User: The target is a GIY-YIG nuclease family protein from Alteromonadaceae.

Target sequence: MVEKQWSIYMIENRLGMNYCGICTDLSRRFYEHASNSKRCAKALRGKGPLVLKYAAIVGDHSSALKLEYWFKKQSRTTKLKIIKGQLNLPSDPIKVEQSQLNELQQQIENKLMKGTSPDT

Starting binder: QEEEISEEEFLRLAMEAGRLGVAFLRGEESAEVSNRAANRLLNAVEGNEDLESKVEALASGIAEAPTETDEEEPERHFEEILEQ

Structure prediction before any mutation:
Amino acid sequence: MVEKQWSIYMIENRLGMNYCGICTDLSRRFYEHASNSKRCAKALRGKGPLVLKYAAIVGDHSSALKLEYWFKKQSRTTKLKIIKGQLNLPSDPIKVEQSQLNELQQQIENKLMKGTSPDT
Amino acid sequence: QEEEISEEEFLRLAMEAGRLGVAFLRGEESAEVSNRAANRLLNAVEGNEDLESKVEALASGIAEAPTETDEEEPERHFEEILEQ
Repeated sequence: MVEKQWSIYMIENRLGMNYCGICTDLSRRFYEHASNSKRCAKALRGKGPLVLKYAAIVGDHSSALKLEYWFKKQSRTTKLKIIKGQLNLPSDPIKVEQSQLNELQQQIENKLMKGTSPDT
Repeated sequence: QEEEISEEEFLRLAMEAGRLGVAFLRGEESAEVSNRAANRLLNAVEGNEDLESKVEALASGIAEAPTETDEEEPERHFEEILEQ
């Protein structure tokens, strides 16, 4: 492992409310939220099913942190436009394609349904 | 053959990364210094799923720390996150 790449992501809960975070391992982080684990963000706990609506590869930690900070201060209207692709995030991070997000979502949902995935 | 990080060292690195991250967002510290602290923390916890998860939760908590009021300490916010 050379240098960690940080991604920004946005999750929609059952009530249509959005959560924003950053991570170095999107699959692991989304699973932690979606499985309602002890590491699930308080804002998402108990509010499944969760949908991974947006992700983008940002780069180093400070860039991702600044972008998350900026996003969290935006109005709900602006947040929704960004998630829907009607506005771009500042710094123009590399969006994860919708098909890749859908595939990740399906993989996580399969793991939750089987209930046999190890917790390591 | 990975060496385990002690709880004390983890907390020290995490609090430092949190403080420097807030300072960076306030314009009081460089991106380079903040990145170095975050990378040191991530390297120290690599392979420990529990600690890696806490580091990512801390990262989001930095963005939520108060930046305009003098009455709240970011360290208390970080401690709450790290105790999850």

Advisor: All structures and binding effects discussed here are computed predictions, not experimental measurements.

User: What do binder substitutions N35W and E52V do? N35 hydrogen-bonds to target D60, H61 and S62, and E52 forms a salt bridge with target R28.

Advisor: The predicted effect is strongly negative against the starting binder, our baseline. No reliable binding pose emerges. Tryptophan probably cannot reproduce asparagine's compact hydrogen-bond network, and valine has no charge, so either could be responsible.

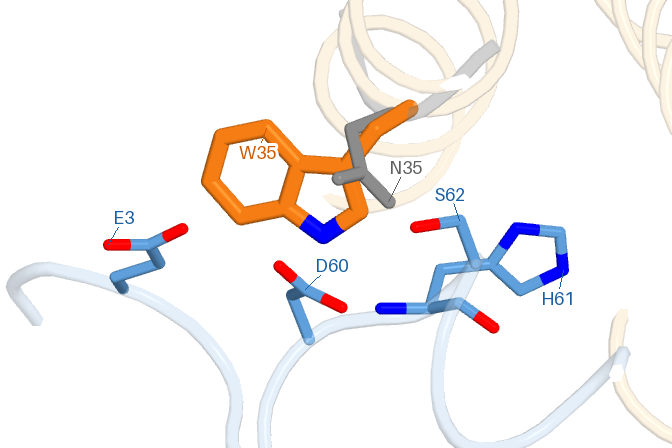
N35W is overlaid on the baseline pose near target D60, H61 and S62, with the old side chain gray, the new one orange and target residues blue. Each close-up shows one of several predicted models, with close polar atoms joined by dashes; the description keeps to bonds found in a majority of the models.

User: What about F24Q and L25F? F24 rests against target S62 and K66, and L25 against target L65 and Y69.

Advisor: This design has a large negative predicted effect. F25 keeps the same partners, while Q24 trades packing for a hydrogen bond to target S62, and binder N35 loses some hydrogen bonds. The change may unsettle that neighboring network.

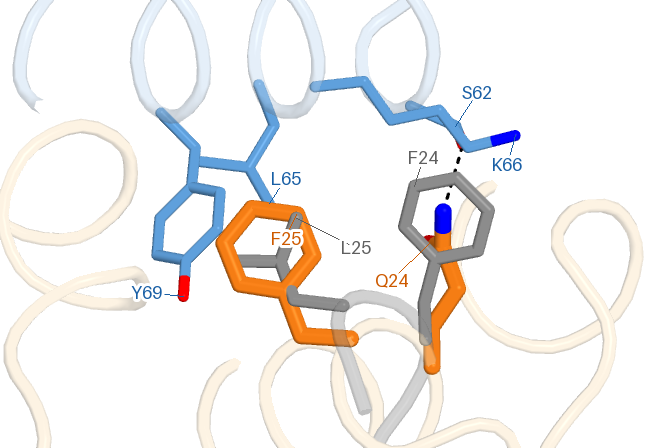
F24Q and L25F appear with target S62, L65, K66 and Y69.

User: And F24R with I62H? These replace the ring against target S62 and K66 and the isoleucine against target L65.

Advisor: The prediction is strongly negative, and the binder cannot be placed with confidence. Both positions become more polar, plausibly costing hydrophobic packing.

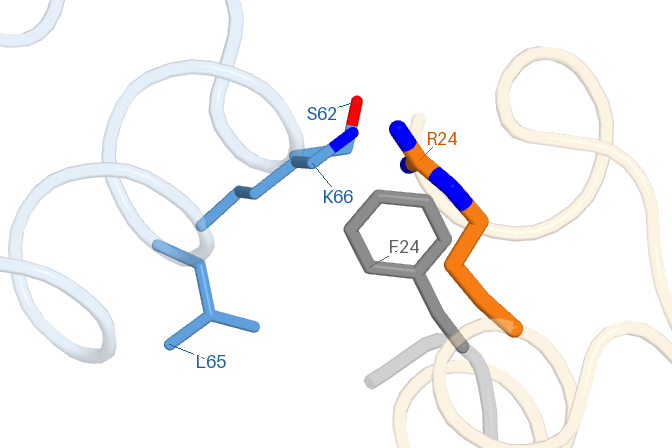
F24R is overlaid on the baseline pose beside target S62, L65 and K66.

User: How do A31Q, A38N, D50E and I62M fare? The original residues respectively graze target S62, touch H61, pair with R39 and contact L65.

Advisor: Their predicted effect is strongly negative. Without a dependable pose the cause is unclear, though enlarging several side chains could crowd the interface.

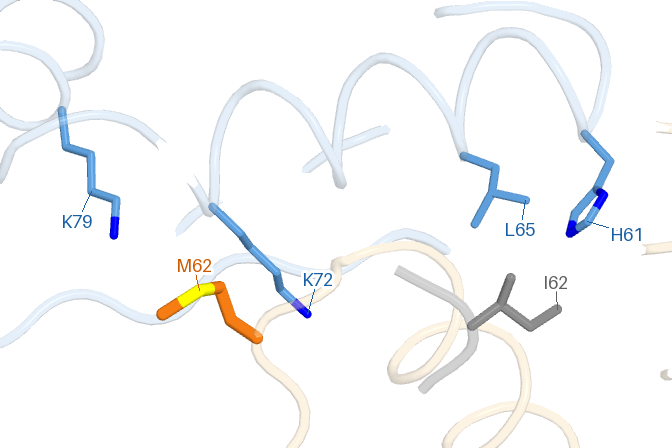
I62M is overlaid on the baseline pose near target H61 and L65.

User: What of A31K, S34E, A38K and N39Y in helix 2? A38 sits against target H61, while the others brush target S62, H61 and E3, respectively.

Advisor: A large negative effect is predicted, with no convincing complex. This helix face may lie too close to the target for longer side chains.

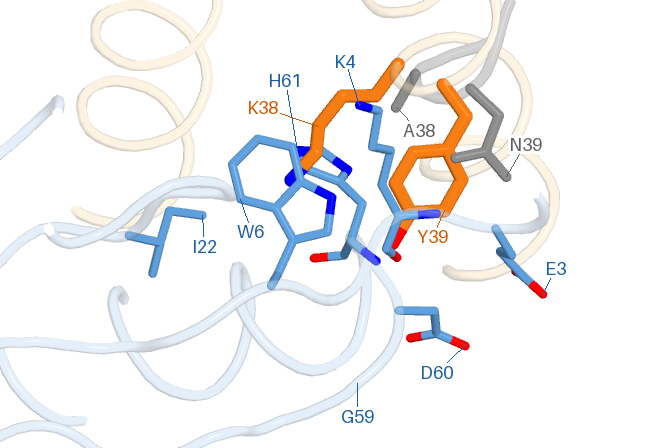
A38K and N39Y are overlaid on the baseline pose near target E3, W6 and H61.

User: Suppose A38N comes with S60Q? A38 touches target H61, and S60 only skims target Y19, G21, I22, E68 and K72.

Advisor: The predicted effect is neutral, so the baseline stays. N38 still touches target H61, and Q60 hydrogen-bonds to target Y19. This suggests A38N alone does not explain the earlier loss.

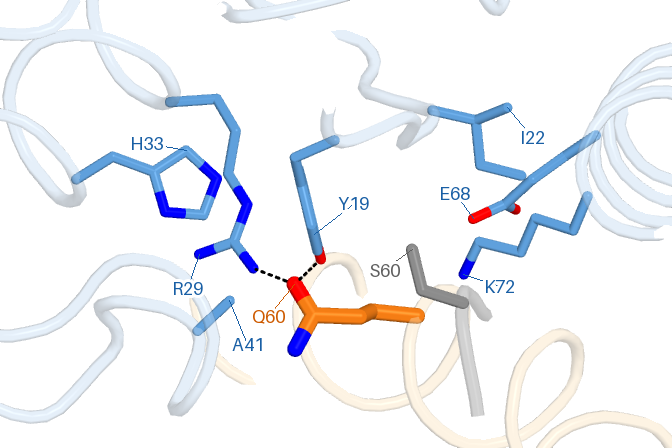
S60Q is shown among target Y19, I22, E68 and K72.

User: What happens with L25W and E46F? L25 lies against target L65 and Y69, while loop residue E46 has no lasting contact.

Advisor: The pair is strongly negative in the prediction, leaving the pose uncertain. Tryptophan may be too bulky here, although the loop substitution could contribute.

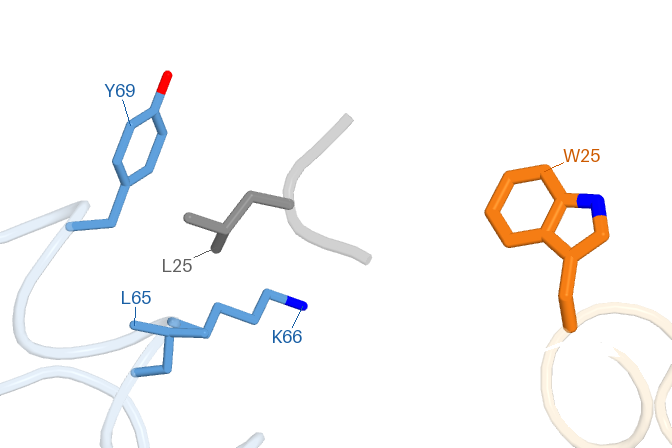
L25W is overlaid on the baseline pose beside target L65, K66 and Y69.

User: And L25V with E64L? Besides L25's packing against target L65 and Y69, this involves E64's salt bridge to target K72.

Advisor: The predicted effect is negative. V25 retains both partners and L64 touches target K72, but the salt bridge disappears. Lost charge pairing or looser packing by valine could explain it.

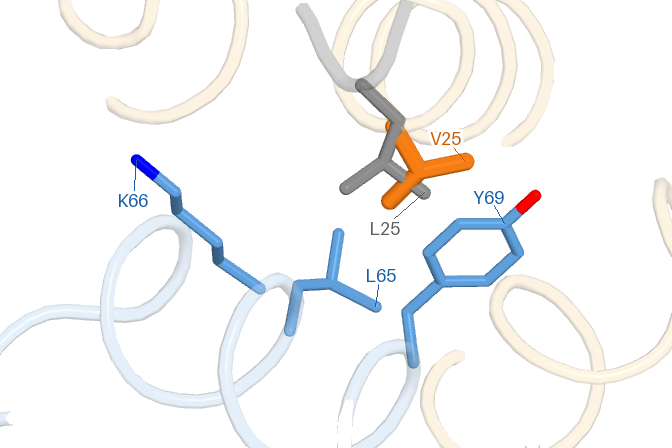
L25V appears with target L65, K66 and Y69.

User: What do S53Y and E64D do? S53 hydrogen-bonds to target E32 and R39, and E64 pairs with target K72.

Advisor: Their predicted effect is positive, and both enter the baseline. Y53 lies against target R39 without serine's hydrogen bonds, while D64 keeps the salt bridge and adds packing. Binder E49 now pairs with target R39, and binder S60 hydrogen-bonds to target I22 and K72. Together the substitutions may seat helix 3 better.

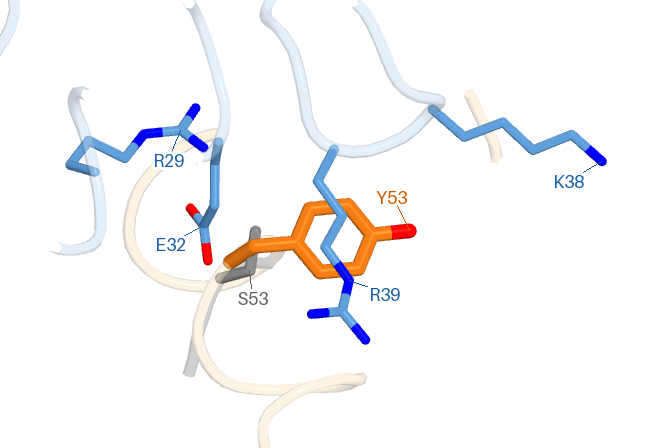
S53Y is shown with target R29, E32, K38 and R39.

User: On that baseline, what about L42A, A65G, T67S and T69G? L42 contacts target K4 and W6, T67 hydrogen-bonds to target Y69, and the others lack steady partners.

Advisor: Essentially no change is predicted, and none is kept. A42 retains only target K4, and S67 releases target Y69. New contacts, including a salt bridge from binder E46 to target K4, may compensate.

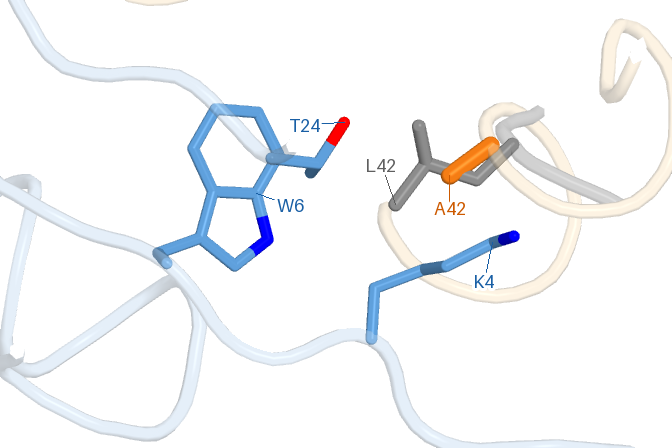
L42A appears beside target K4, W6 and T24.

User: How about N35F, N39L, Y53I and E80K? N35 bonds to target D60 through S62, Y53 contacts target R39, and N39 and E80 graze target E3 and K42, respectively.

Advisor: The predicted effect is strongly negative, with no trustworthy pose. An aromatic ring again replaces N35's hydrogen-bonding amide, a plausible cause that this design cannot isolate.

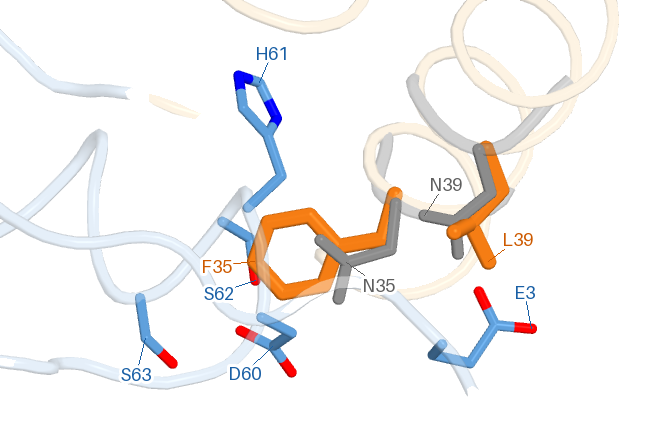
N35F and N39L are overlaid on the baseline pose near target E3, D60, H61 and S62.

User: What follows from Y53Q, S60T, A63S and T67P? On the target, Y53 touches R39, S60 bonds to I22 and K72, A63 meets E68 and Y69, and T67 bonds to Y69.

Advisor: Together they have a large negative predicted effect. Q53 touches target E32 and R39, T60 preserves its bonds, and S63 adds bonds to target E68 and K72. However, P67 loses target Y69, and binder D64 loses its packing against target K72. Similar losses are tolerated in the design containing T67S, so contacts do not readily explain this result.

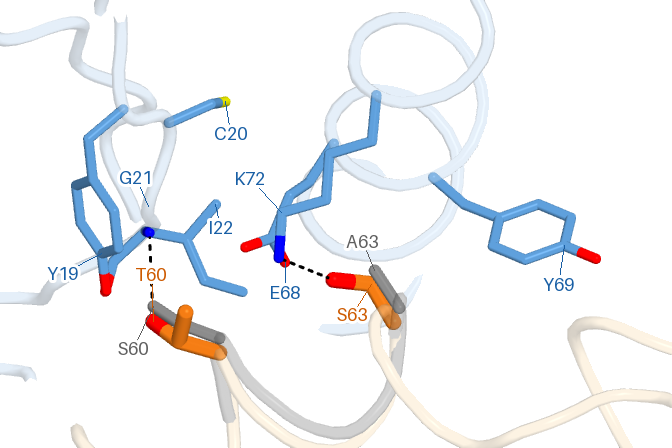
S60T and A63S are shown with target I22, E68, Y69 and K72.

User: And A57Q with I62W? A57 just reaches target R29, while I62 rests on target L65.

Advisor: The prediction is strongly negative. Q57 remains peripheral, and W62 contacts target H61 instead of L65. The large ring probably fits poorly in isoleucine's space.

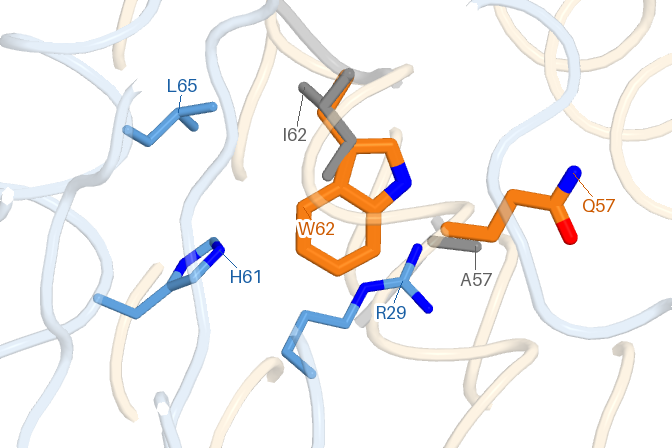
A57Q and I62W appear with target R29, H61 and L65.

User: What about G21N and F24Q? G21 lightly contacts target L65, and F24 covers target S62 and K66.

Advisor: A strongly negative effect is predicted. N21 meets target L65, and Q24 keeps both partners while bonding to the target S62 backbone. These contacts do not explain the drop, though burying polar amides may be costly.

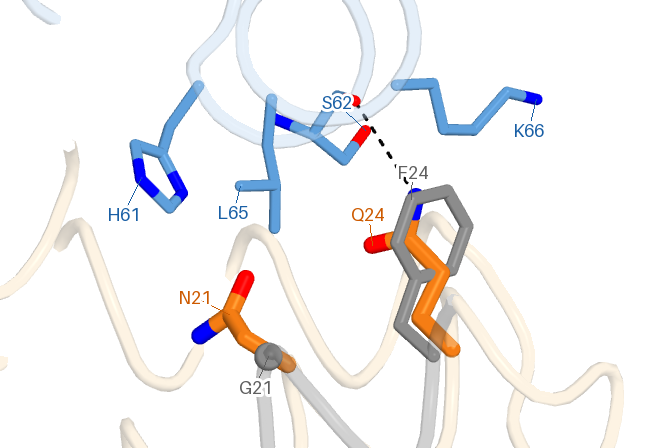
G21N and F24Q are shown near target S62, L65 and K66.

User: How do A17M, E52T, S60H and E71Q fare? E52 pairs with target R28, S60 bonds to target I22 and K72, and the others have no stable contacts.

Advisor: The predicted effect is positive, making this design the baseline. M17 reaches target H61, while H60 nestles against target Y19 and E68 and hydrogen-bonds to E68 and K72. Binder N39 also engages the target's N-terminus, and Q71 stays free. The added packing and histidine's polar ring may outweigh the salt bridge lost at position 52, though no single substitution can be credited.

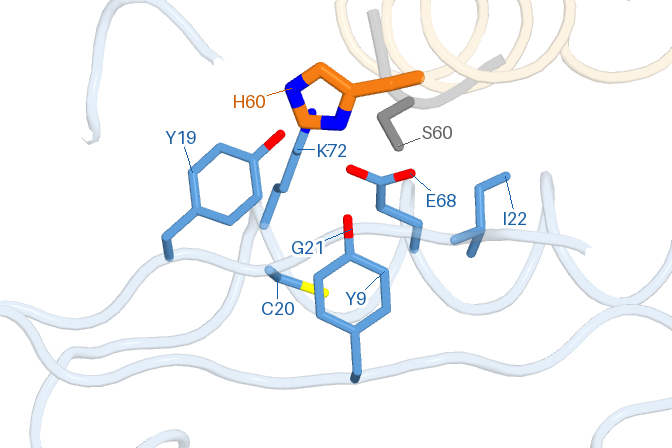
S60H appears among target Y19, I22, E68 and K72.

User: What do E49L and A63S do? E49 touches target R28 and pairs with R39 near the like-charged E32, while A63 meets target E68 and Y69.

Advisor: The prediction is about neutral, so the baseline stands. L49 keeps only target R28, S63 hydrogen-bonds to target E68 and the L65 backbone, and binder M17 loses target H61. New bonds and reduced repulsion may balance the losses.

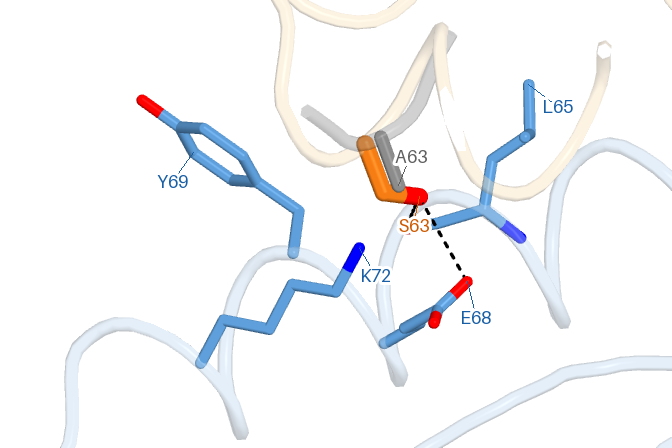
A63S is shown with target L65, E68, Y69 and K72.

User: Which design is best overall?

Advisor: The one carrying A17M, E52T, S53Y, S60H, E64D and E71Q. Its predicted effect relative to the start is strongly positive, and its interface is confidently modelled.

Final binder: QEEEISEEEFLRLAMEMGRLGVAFLRGEESAEVSNRAANRLLNAVEGNEDLTYKVEALAHGIADAPTETDQEEPERHFEEILEQ

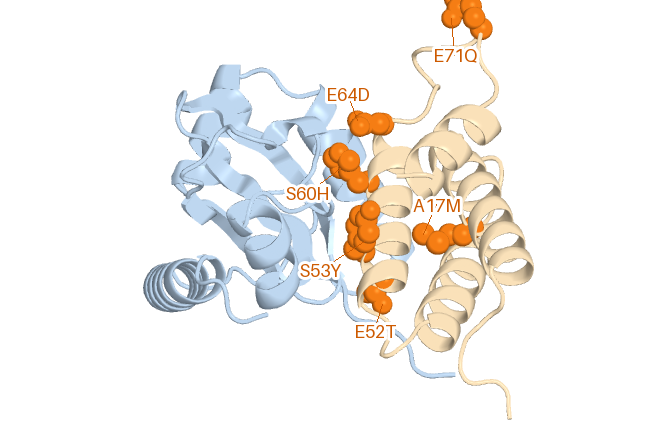
The final complex shows the target in pale blue and the binder in pale orange, with substituted side chains as orange spheres.

User: What does this target want from a binder?

Advisor: The predictions favor hydrophobic side chains at binder F24, L25 and I62 against the target helix spanning H61 to Y69, with a compact hydrogen-bonding N35 at that helix's start. They also favor keeping acidic binder D50, E56 and D64 opposite target R39, R28 and K72. The predicted gains come in combinations that include an aromatic Y53 against target R39, a polar ring at H60 beside target Y19 and E68, and a flexible, nonpolar M17 on target H61.

The predictions disfavor designs with aromatics at binder position 35, polar residues at 24, tryptophan at 25 or 62, or several enlarged side chains along helix 2. Since every design combines substitutions, these preferences remain inferences.